Engineer: The target is a bacterial 4Fe-4S ferredoxin-type domain-containing protein: MEPSEKGKGTWEGVPREEIPWFPHILDDLCDGCEACVKFCSFGVYEYDERTNKVKVANPFNCVVRCSGCAAKCEPKAIVFPPLEILETFRKR

The starting binder is an antibody Fv, with heavy (HC) and light (LC) chains each numbered sequentially: VH: EVKLLESGGGLVQPGGSQKLSCAASGFTEKKGVMSWVRQAPGKGLEWIGEISIHQGKLNYTPSLKDKFIISRDNAKNTLYLQMSKVRSEDTALYYCARYHKPENIYWGQGTTLTVSS VL: DIVMTQAAFSNPVTLGTSASISCRSSKSVVDSSGNTQLYWYLQKPGQSPQLLIYQASNRASGVPDRFSSSGSGTDFTLRISRVEAEDVGVYYCAQHLELPITFGGGTKLEIK

Modelled complex:
Amino acid sequence: MEPSEKGKGTWEGVPREEIPWFPHILDDLCDGCEACVKFCSFGVYEYDERTNKVKVANPFNCVVRCSGCAAKCEPKAIVFPPLEILETFRKR
Amino acid sequence: EVKLLESGGGLVQPGGSQKLSCAASGFTEKKGVMSWVRQAPGKGLEWIGEISIHQGKLNYTPSLKDKFIISRDNAKNTLYLQMSKVRSEDTALYYCARYHKPENIYWGQGTTLTVSS
Amino acid sequence: DIVMTQAAFSNPVTLGTSASISCRSSKSVVDSSGNTQLYWYLQKPGQSPQLLIYQASNRASGVPDRFSSSGSGTDFTLRISRVEAEDVGVYYCAQHLELPITFGGGTKLEIK
């Protein structure tokens, strides 16, 4: 997965920051195992040792359509928006 | 049984330095934060700062950041508070606290620092 | 910094009756996941603080069910039913939403 470049990143002609594609953490399910932090090379996640939970610290570092980290989360605490939202952001 | 034991308090002159310790024992969890909280005589609780056990991340109350240095010796499971240029308002009971999860918050018995007037 | 406000004293209570202790934060202490980061501590005379309530409504291990807490994002109440002599002490609320962690000034529970 290649990251979007900050300030110049686009997805099909739309600025990355206008596209709400990023993971959401179900806090009640997260067990703090950090698998997602280790898997994601784009720095989307940060582990908070105070709470023993992961947070989405940099949501726009997430690559549009990427959701591979969800498979690495054994408690299934990571959810993504449905792919259909991307049709509303495509430039025509 | 988990235990936190503070030491290193005592009498110190204004402008002096002191190093407090907190020895942790009985904890099986290797993650979490350890913090210092103080309580001046007859007063409430004041959070000083913390260090994360695994990640080593430091955070301080901003007004205290230039006077206090928090560190940890991982091999000894010991938290430290190095204080410099102490003043009379630093007279307090200094507690060590540790937690990893919201439900698991532990406090030591405290050690008293007295800054002579 | 989030300011936590408590009255310094509760009304003295008769043993076996109920007591309520209020706490107000200067801003909401609800995090982005919907967890309310409000904690209650009891400091008994001559002792260190001990955790009573975490995340606004959950009793810590070993805390009797006569302790309960309720509230919104800024206004919170600790309720003690059937007050016992061992409940005497100072009750602190604290927010753990933002650093620095901040405590209320403490509310002293007194028995008639």
């Amino acid at each position: 997965m290649e990251p979007s470049e900050k300030g110049k990143g686009t997805w099909e002609g739309v600025p990355r920051e206008e596209i709400p594609w990023f993971p959401h953490i179900l806090d009640d399910l997260c067990d703090g195992c950090e698998a997602c932090v280790k898997f994601c090379s784009f720095g989307v996640y940060e582990y908070d040792e105070r709470t023993n939970k992961v947070k989405v610290a940099n949501p726009f570092n997430c690559v549009v359509r990427c959701s591979g980290c969800a498979a690495k989360c054994e408690p299934k605490a990571i959810v993504f928006p449905p792919l259909e939202i991307l049709e509303t952001f495509r430039k025509r | 049984e988990v235990k936190l034991l503070e030491s290193g308090g005592g009498l110190v002159q204004p402008g002096g330095s002191q190093k407090l310790s907190c020895a942790a024992s009985g904890f099986t969890e290797k993650k979490g934060v350890m913090s210092w909280v103080r309580q001046a005589p007859g007063k409430g609780l004041e959070w000083i700062g913390e260090i994360s056990i695994h990640q080593g991340k430091l955070n301080y109350t901003p007004s205290l950041k230039d006077k206090f240095i928090i560190s940890r010796d991982n091999a000894k499971n010991t938290l430290y508070l190095q204080m410099s240029k102490v003043r009379s308002e630093d007279t307090a009971l200094y507690y060590c606290a540790r937690y990893h999860k919201p439900e698991n918050i532990y406090w030591g018995q405290g050690t008293t620092l007295t800054v002579s007037s | 910094d989030i300011v936590m406000t408590q009255a310094a004293f509760s009304n003295p209570v008769t043993l076996g009756t109920s007591a309520s202790i209020s706490c107000r934060s200067s801003k909401s202490v609800v995090d982005s996941s919907g967890n309310t980061q409000l904690y209650w501590y009891l400091q008994k005379p001559g002792q260190s603080p001990q955790l009573l309530i975490y995340q606004a409504s959950n009793r810590a291990s070993g805390v009797p069910d006569r302790f309960s807490s309720s509230g919104s994002g800024t206004d919170f109440t600790l309720r003690i039913s059937r007050v016992e002599a061992e409940d005497v002490g100072v009750y602190y609320c604290a927010q753990h939403l933002e650093l620095p962690i901040t405590f209320g000034g403490g509310t002293k529970l007194e028995i008639k």

How does it sit on the target?

Analyst: The model cannot place it with confidence. All the structures and binding effects we discuss are computed, not measured in a laboratory.

Engineer: The first round is HC Y99→D. Is that a worse binder than the starting design?

Analyst: No, it is predicted to bind about the same. Neither tyrosine nor aspartate at this CDR-H3 position gives a reliable pose, so there are no contacts to compare and the parent sequence stays.

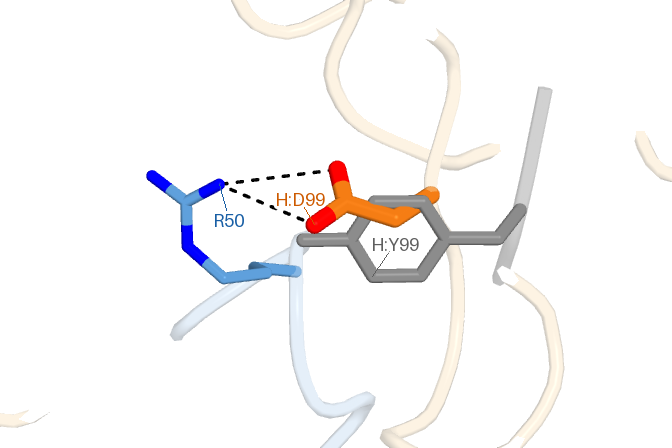
HC Y99→D is shown with target R50, the old side chain in gray, the new one in orange and the target in blue. Only one of the repeated predictions is pictured each time, with dashes for its possible hydrogen bonds; only those that persist from model to model count as bonds in the text.

Engineer: Is HC H100→W, next along that loop, likely to hurt the interaction?

Analyst: No, it should help. The binder now has a defined placement, with the tryptophan against target N52. Its larger ring plausibly offers more packing surface than histidine. This becomes the parent sequence.

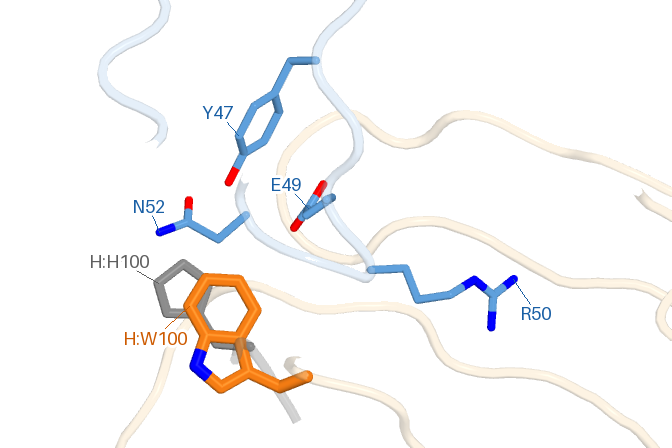
HC H100→W is shown with target Y47, E49, R50 and N52.

Engineer: Does HC Q55→D make it a weaker binder?

Analyst: Yes, far weaker by prediction. In the parent sequence, this CDR-H2 residue hydrogen-bonds through its backbone to target E49. With aspartate the pose becomes uncertain, probably because a negative charge is unwelcome beside that glutamate.

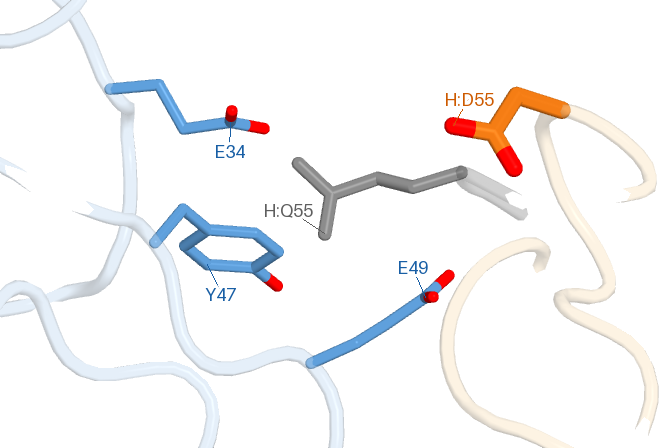
HC Q55→D is shown with target E34, Y47 and E49.

Engineer: Does the HC V33→E variant hold on as well as the parent sequence?

Analyst: No, it is expected to hold on far less well. The CDR-H1 valine rests against target E49 and R50, while the variant has no dependable pose. Glutamate could in principle pair with R50, but repulsion from E49 and the loss of compact packing may outweigh that.

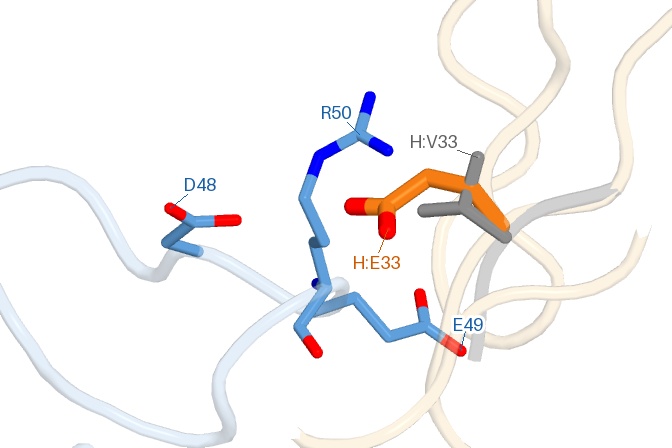
HC V33→E, laid onto the earlier design's pose, is shown with target D48, E49 and R50.

Engineer: Is the binder worse after HC Y99→S + LC N35→D?

Analyst: Yes, it is predicted to bind worse. The tyrosine lies against target R50, which the small serine hardly reaches. In CDR-L1, asparagine hydrogen-bonds to target D27, whereas aspartate puts two negative charges close together. Either mutation could be responsible, and neither is kept.

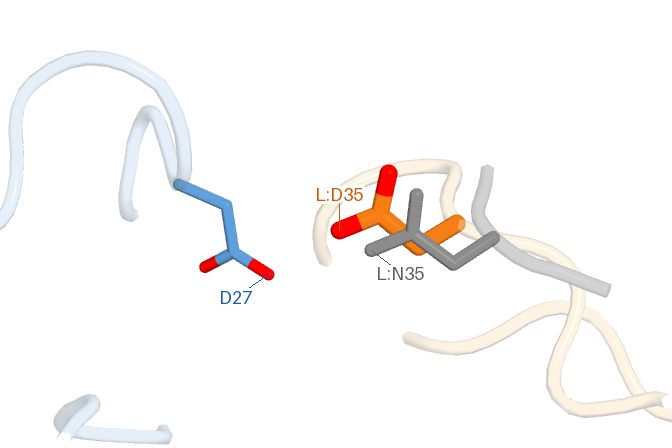
LC N35→D is shown with target D27.

Engineer: Is HC G32→S likely to hurt?

Analyst: Yes, it likely does. The backbone of this CDR-H1 glycine hydrogen-bonds to target E49, and with serine the model loses confidence in the placement. The loop may need glycine's small size or flexibility to make that bond.

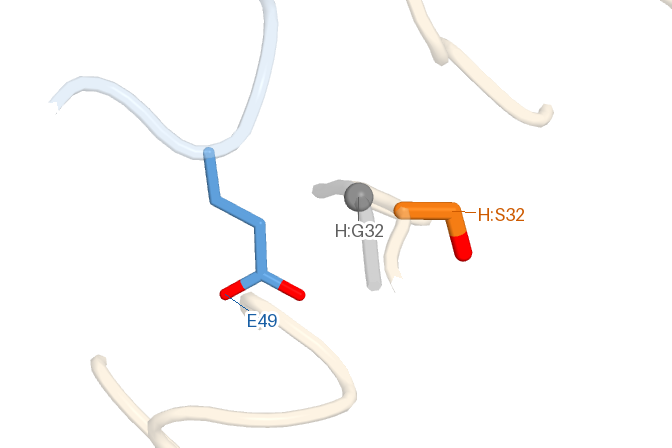
HC G32→S is shown with target E49.

Engineer: Does HC Y99→R weaken binding?

Analyst: Yes, the prediction is far weaker binding. Tyrosine's packing against target R50 gives way to an unsettled pose. Repulsion between the two arginines is a reasonable explanation.

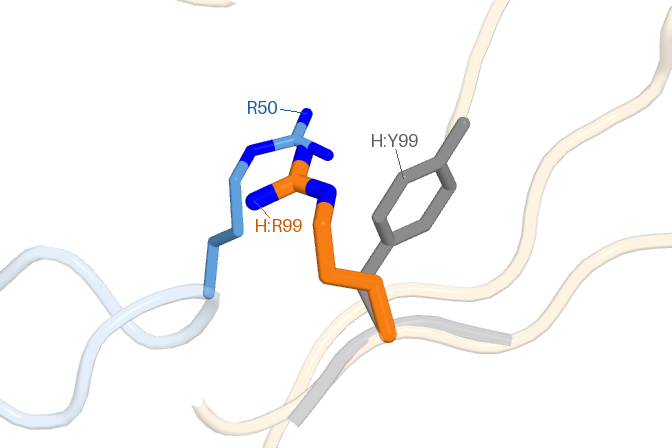
HC Y99→R, laid onto the earlier design's pose, is shown with target R50.

Engineer: Does HC Y99→Q + LC S33→N hold on as well as before?

Analyst: Yes, and the model has it holding on better. Glutamine preserves the packing against target R50. In CDR-L1, serine simply rests against target D27, while asparagine contacts I25 as well and hydrogen-bonds to both D27 and the V54 backbone. Those bonds suggest an amide suits the site, though this round cannot separate the two mutations. Both join the parent sequence.

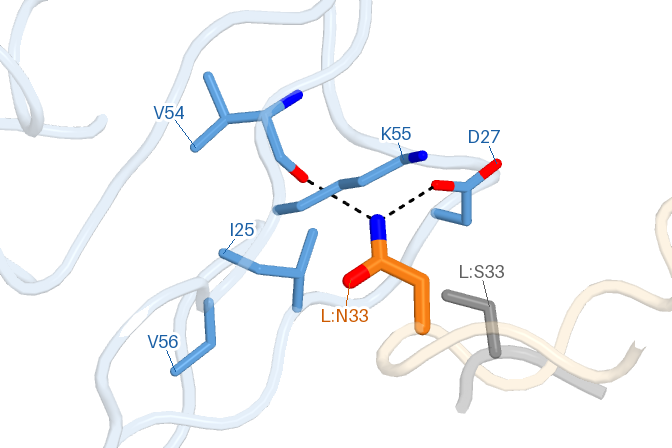
LC S33→N is shown with target I25, D27, V54, K55 and V56.

Engineer: Is it a worse binder after LC N35→K?

Analyst: No, it is predicted to bind far better. Lysine gives up asparagine's hydrogen bond to target D27, but still lies against that residue and forms a salt bridge with D28. A long, positive side chain appears to complement this acidic helical patch. Elsewhere, HC Q55 gains contact with target Y47, and LC S32 with target V56. The lysine is carried forward.

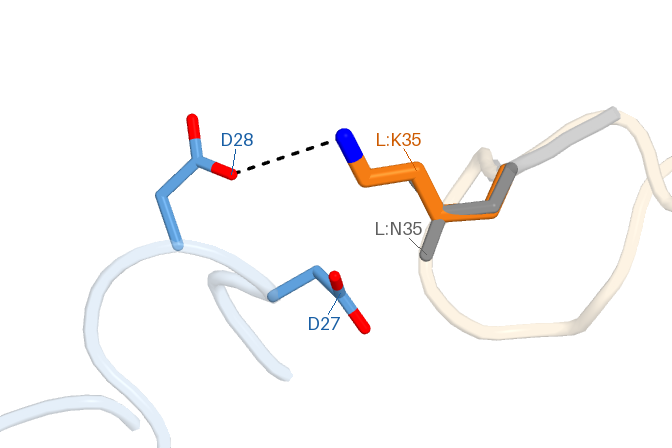
LC N35→K is shown with target D27 and D28.

Engineer: Would HC I53→T hurt the interaction?

Analyst: No, it probably stays about the same. The CDR-H2 isoleucine only grazes target E49, and threonine hydrogen-bonds to it. E49 already has several partners, so another may add little. The parent sequence is unchanged.

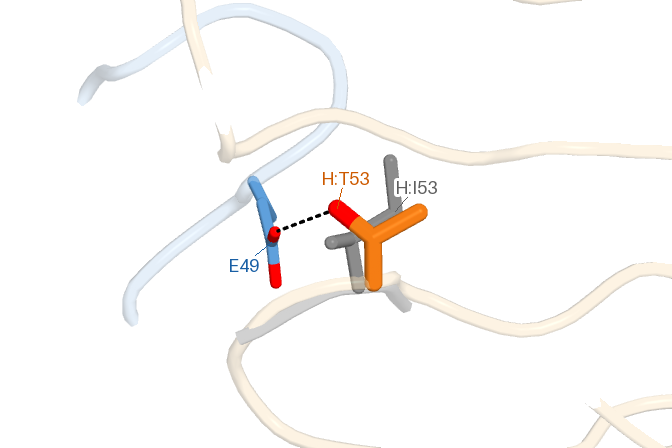
HC I53→T is shown with target E49.

Engineer: Does LC N33→Y make a weaker binder?

Analyst: Yes, a far weaker one in the model. Tyrosine keeps the packing against target I25 and D27 and the bond to the V54 backbone, but loses asparagine's hydrogen bond to D27 and its contact with K55. LC S32 also lets go of target V56, and HC Q55 of target Y47, although HC K101 gains contact with target N52. The bulky ring may shift how the loop sits.

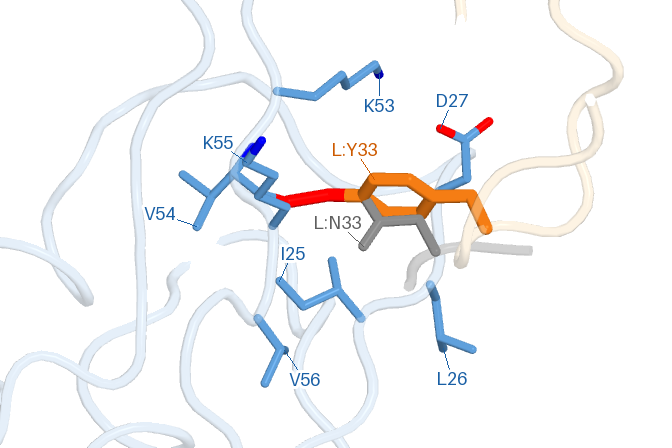
LC N33→Y is shown with target I25, L26, D27, K53, V54, K55 and V56.

Engineer: Does HC K31→W + LC D31→L still hold on as well?

Analyst: No, its predicted hold is far poorer. In the parent sequence, the CDR-H1 lysine lies against target E49, and the CDR-L1 aspartate forms a salt bridge with target K55. The variant cannot be placed reliably. Each mutation puts a hydrophobic group where opposite charges meet, so either or both may be costly.

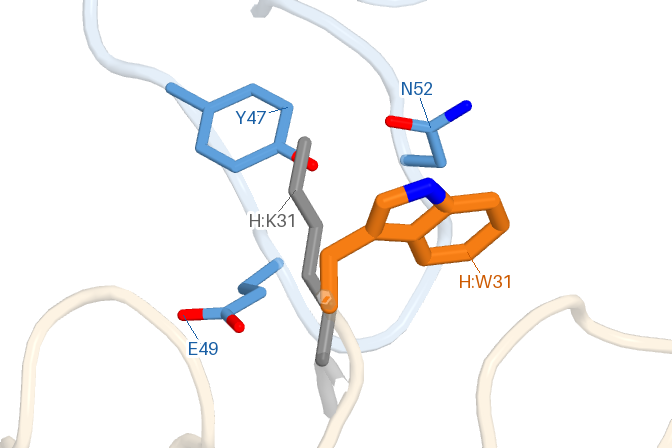
HC K31→W is shown with target Y47, E49 and N52.

Engineer: Is binding worse after LC I101→L?

Analyst: No, it is computed to be about the same. This CDR-L3 position goes from brushing target R50 to packing against it, but the exchange of similar side chains brings no clear gain. The isoleucine stays.

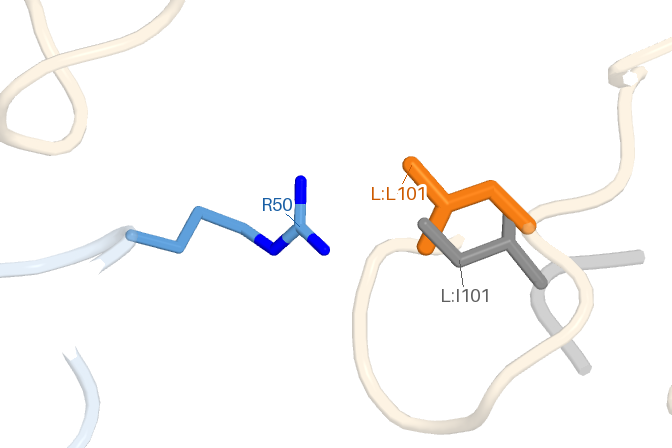
LC I101→L is shown with target R50.

Engineer: Is LC N33→V likely to hurt?

Analyst: Yes, it likely hurts a great deal. Of asparagine's contacts, valine retains only the packing against target D27. Its side chain cannot hydrogen-bond, and LC S32 again loses target V56. That suggests bulk alone is not the problem here, and the amide's bonds matter.

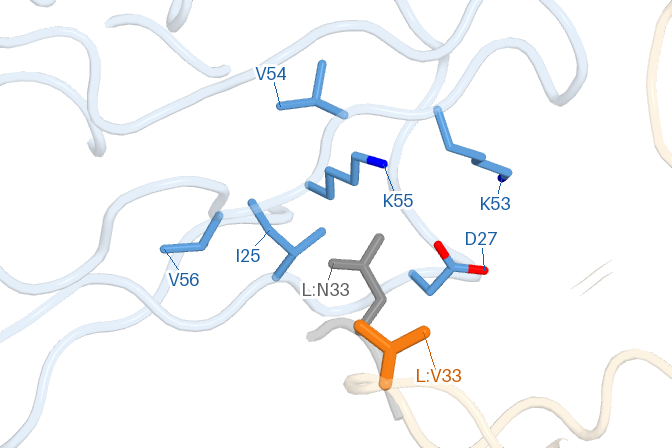
LC N33→V is shown with target I25, D27, K53, V54, K55 and V56.

Engineer: Does HC Q99→F + LC N33→L weaken binding?

Analyst: Yes, it is predicted to be far weaker. Phenylalanine packs against target R50 as glutamine does. Leucine, though close to asparagine in size, keeps only the D27 packing, and LC S32 loses target V56, while HC K57 gains a salt bridge with target E46. The resemblance to the valine variant points to leucine, but phenylalanine's share is unknown.

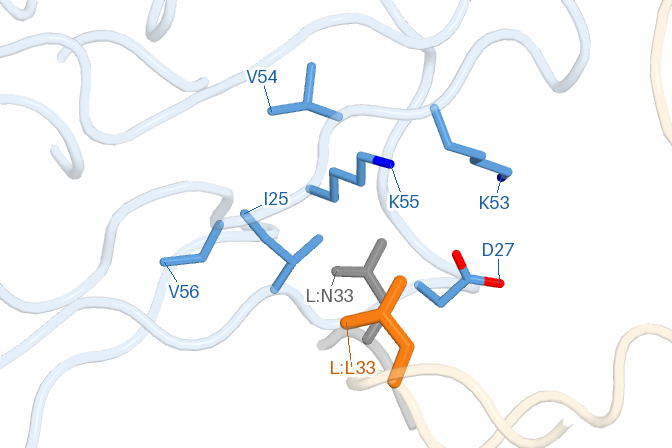
LC N33→L is shown with target I25, D27, K53, V54, K55 and V56.

Engineer: Which design comes out best overall?

Analyst: The one with HC Y99→Q + HC H100→W + LC S33→N + LC N35→K: VH: EVKLLESGGGLVQPGGSQKLSCAASGFTEKKGVMSWVRQAPGKGLEWIGEISIHQGKLNYTPSLKDKFIISRDNAKNTLYLQMSKVRSEDTALYYCARQWKPENIYWGQGTTLTVSS VL: DIVMTQAAFSNPVTLGTSASISCRSSKSVVDSNGKTQLYWYLQKPGQSPQLLIYQASNRASGVPDRFSSSGSGTDFTLRISRVEAEDVGVYYCAQHLELPITFGGGTKLEIK

It is predicted to bind far better than the start, with moderate confidence in the interface.

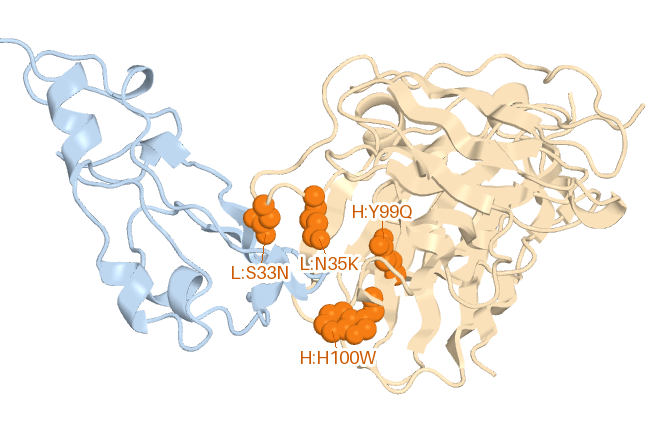
The whole final complex is shown with the target in pale blue, the binder in pale orange and the side chains that differ from the start as orange spheres.

Engineer: What does this target want from a binder?

Analyst: The predictions favor engaging two patches. The heavy chain surrounds the target loop from E49 to T51 and neighboring N52. There they favor glycine at HC 32, compact valine at HC 33, a large aromatic at HC 100, and an uncharged side chain long enough to reach target R50 at HC 99. HC S52 and the backbones of HC G32, H54 and Q55 hydrogen-bond to target E49, while HC E50 pairs with target R50.

CDR-L1 covers target D27, D28 and the strand from V54 to V56. The predictions favor lysine at LC 35 for the acidic pair and asparagine at LC 33 to bridge target D27 and the V54 backbone. Alongside, LC S32 bonds to target V56 and LC D31 pairs with target K55.

They disfavor acidic side chains near target E49 and probably D27, arginine facing target R50, and aromatic or aliphatic replacements for LC N33.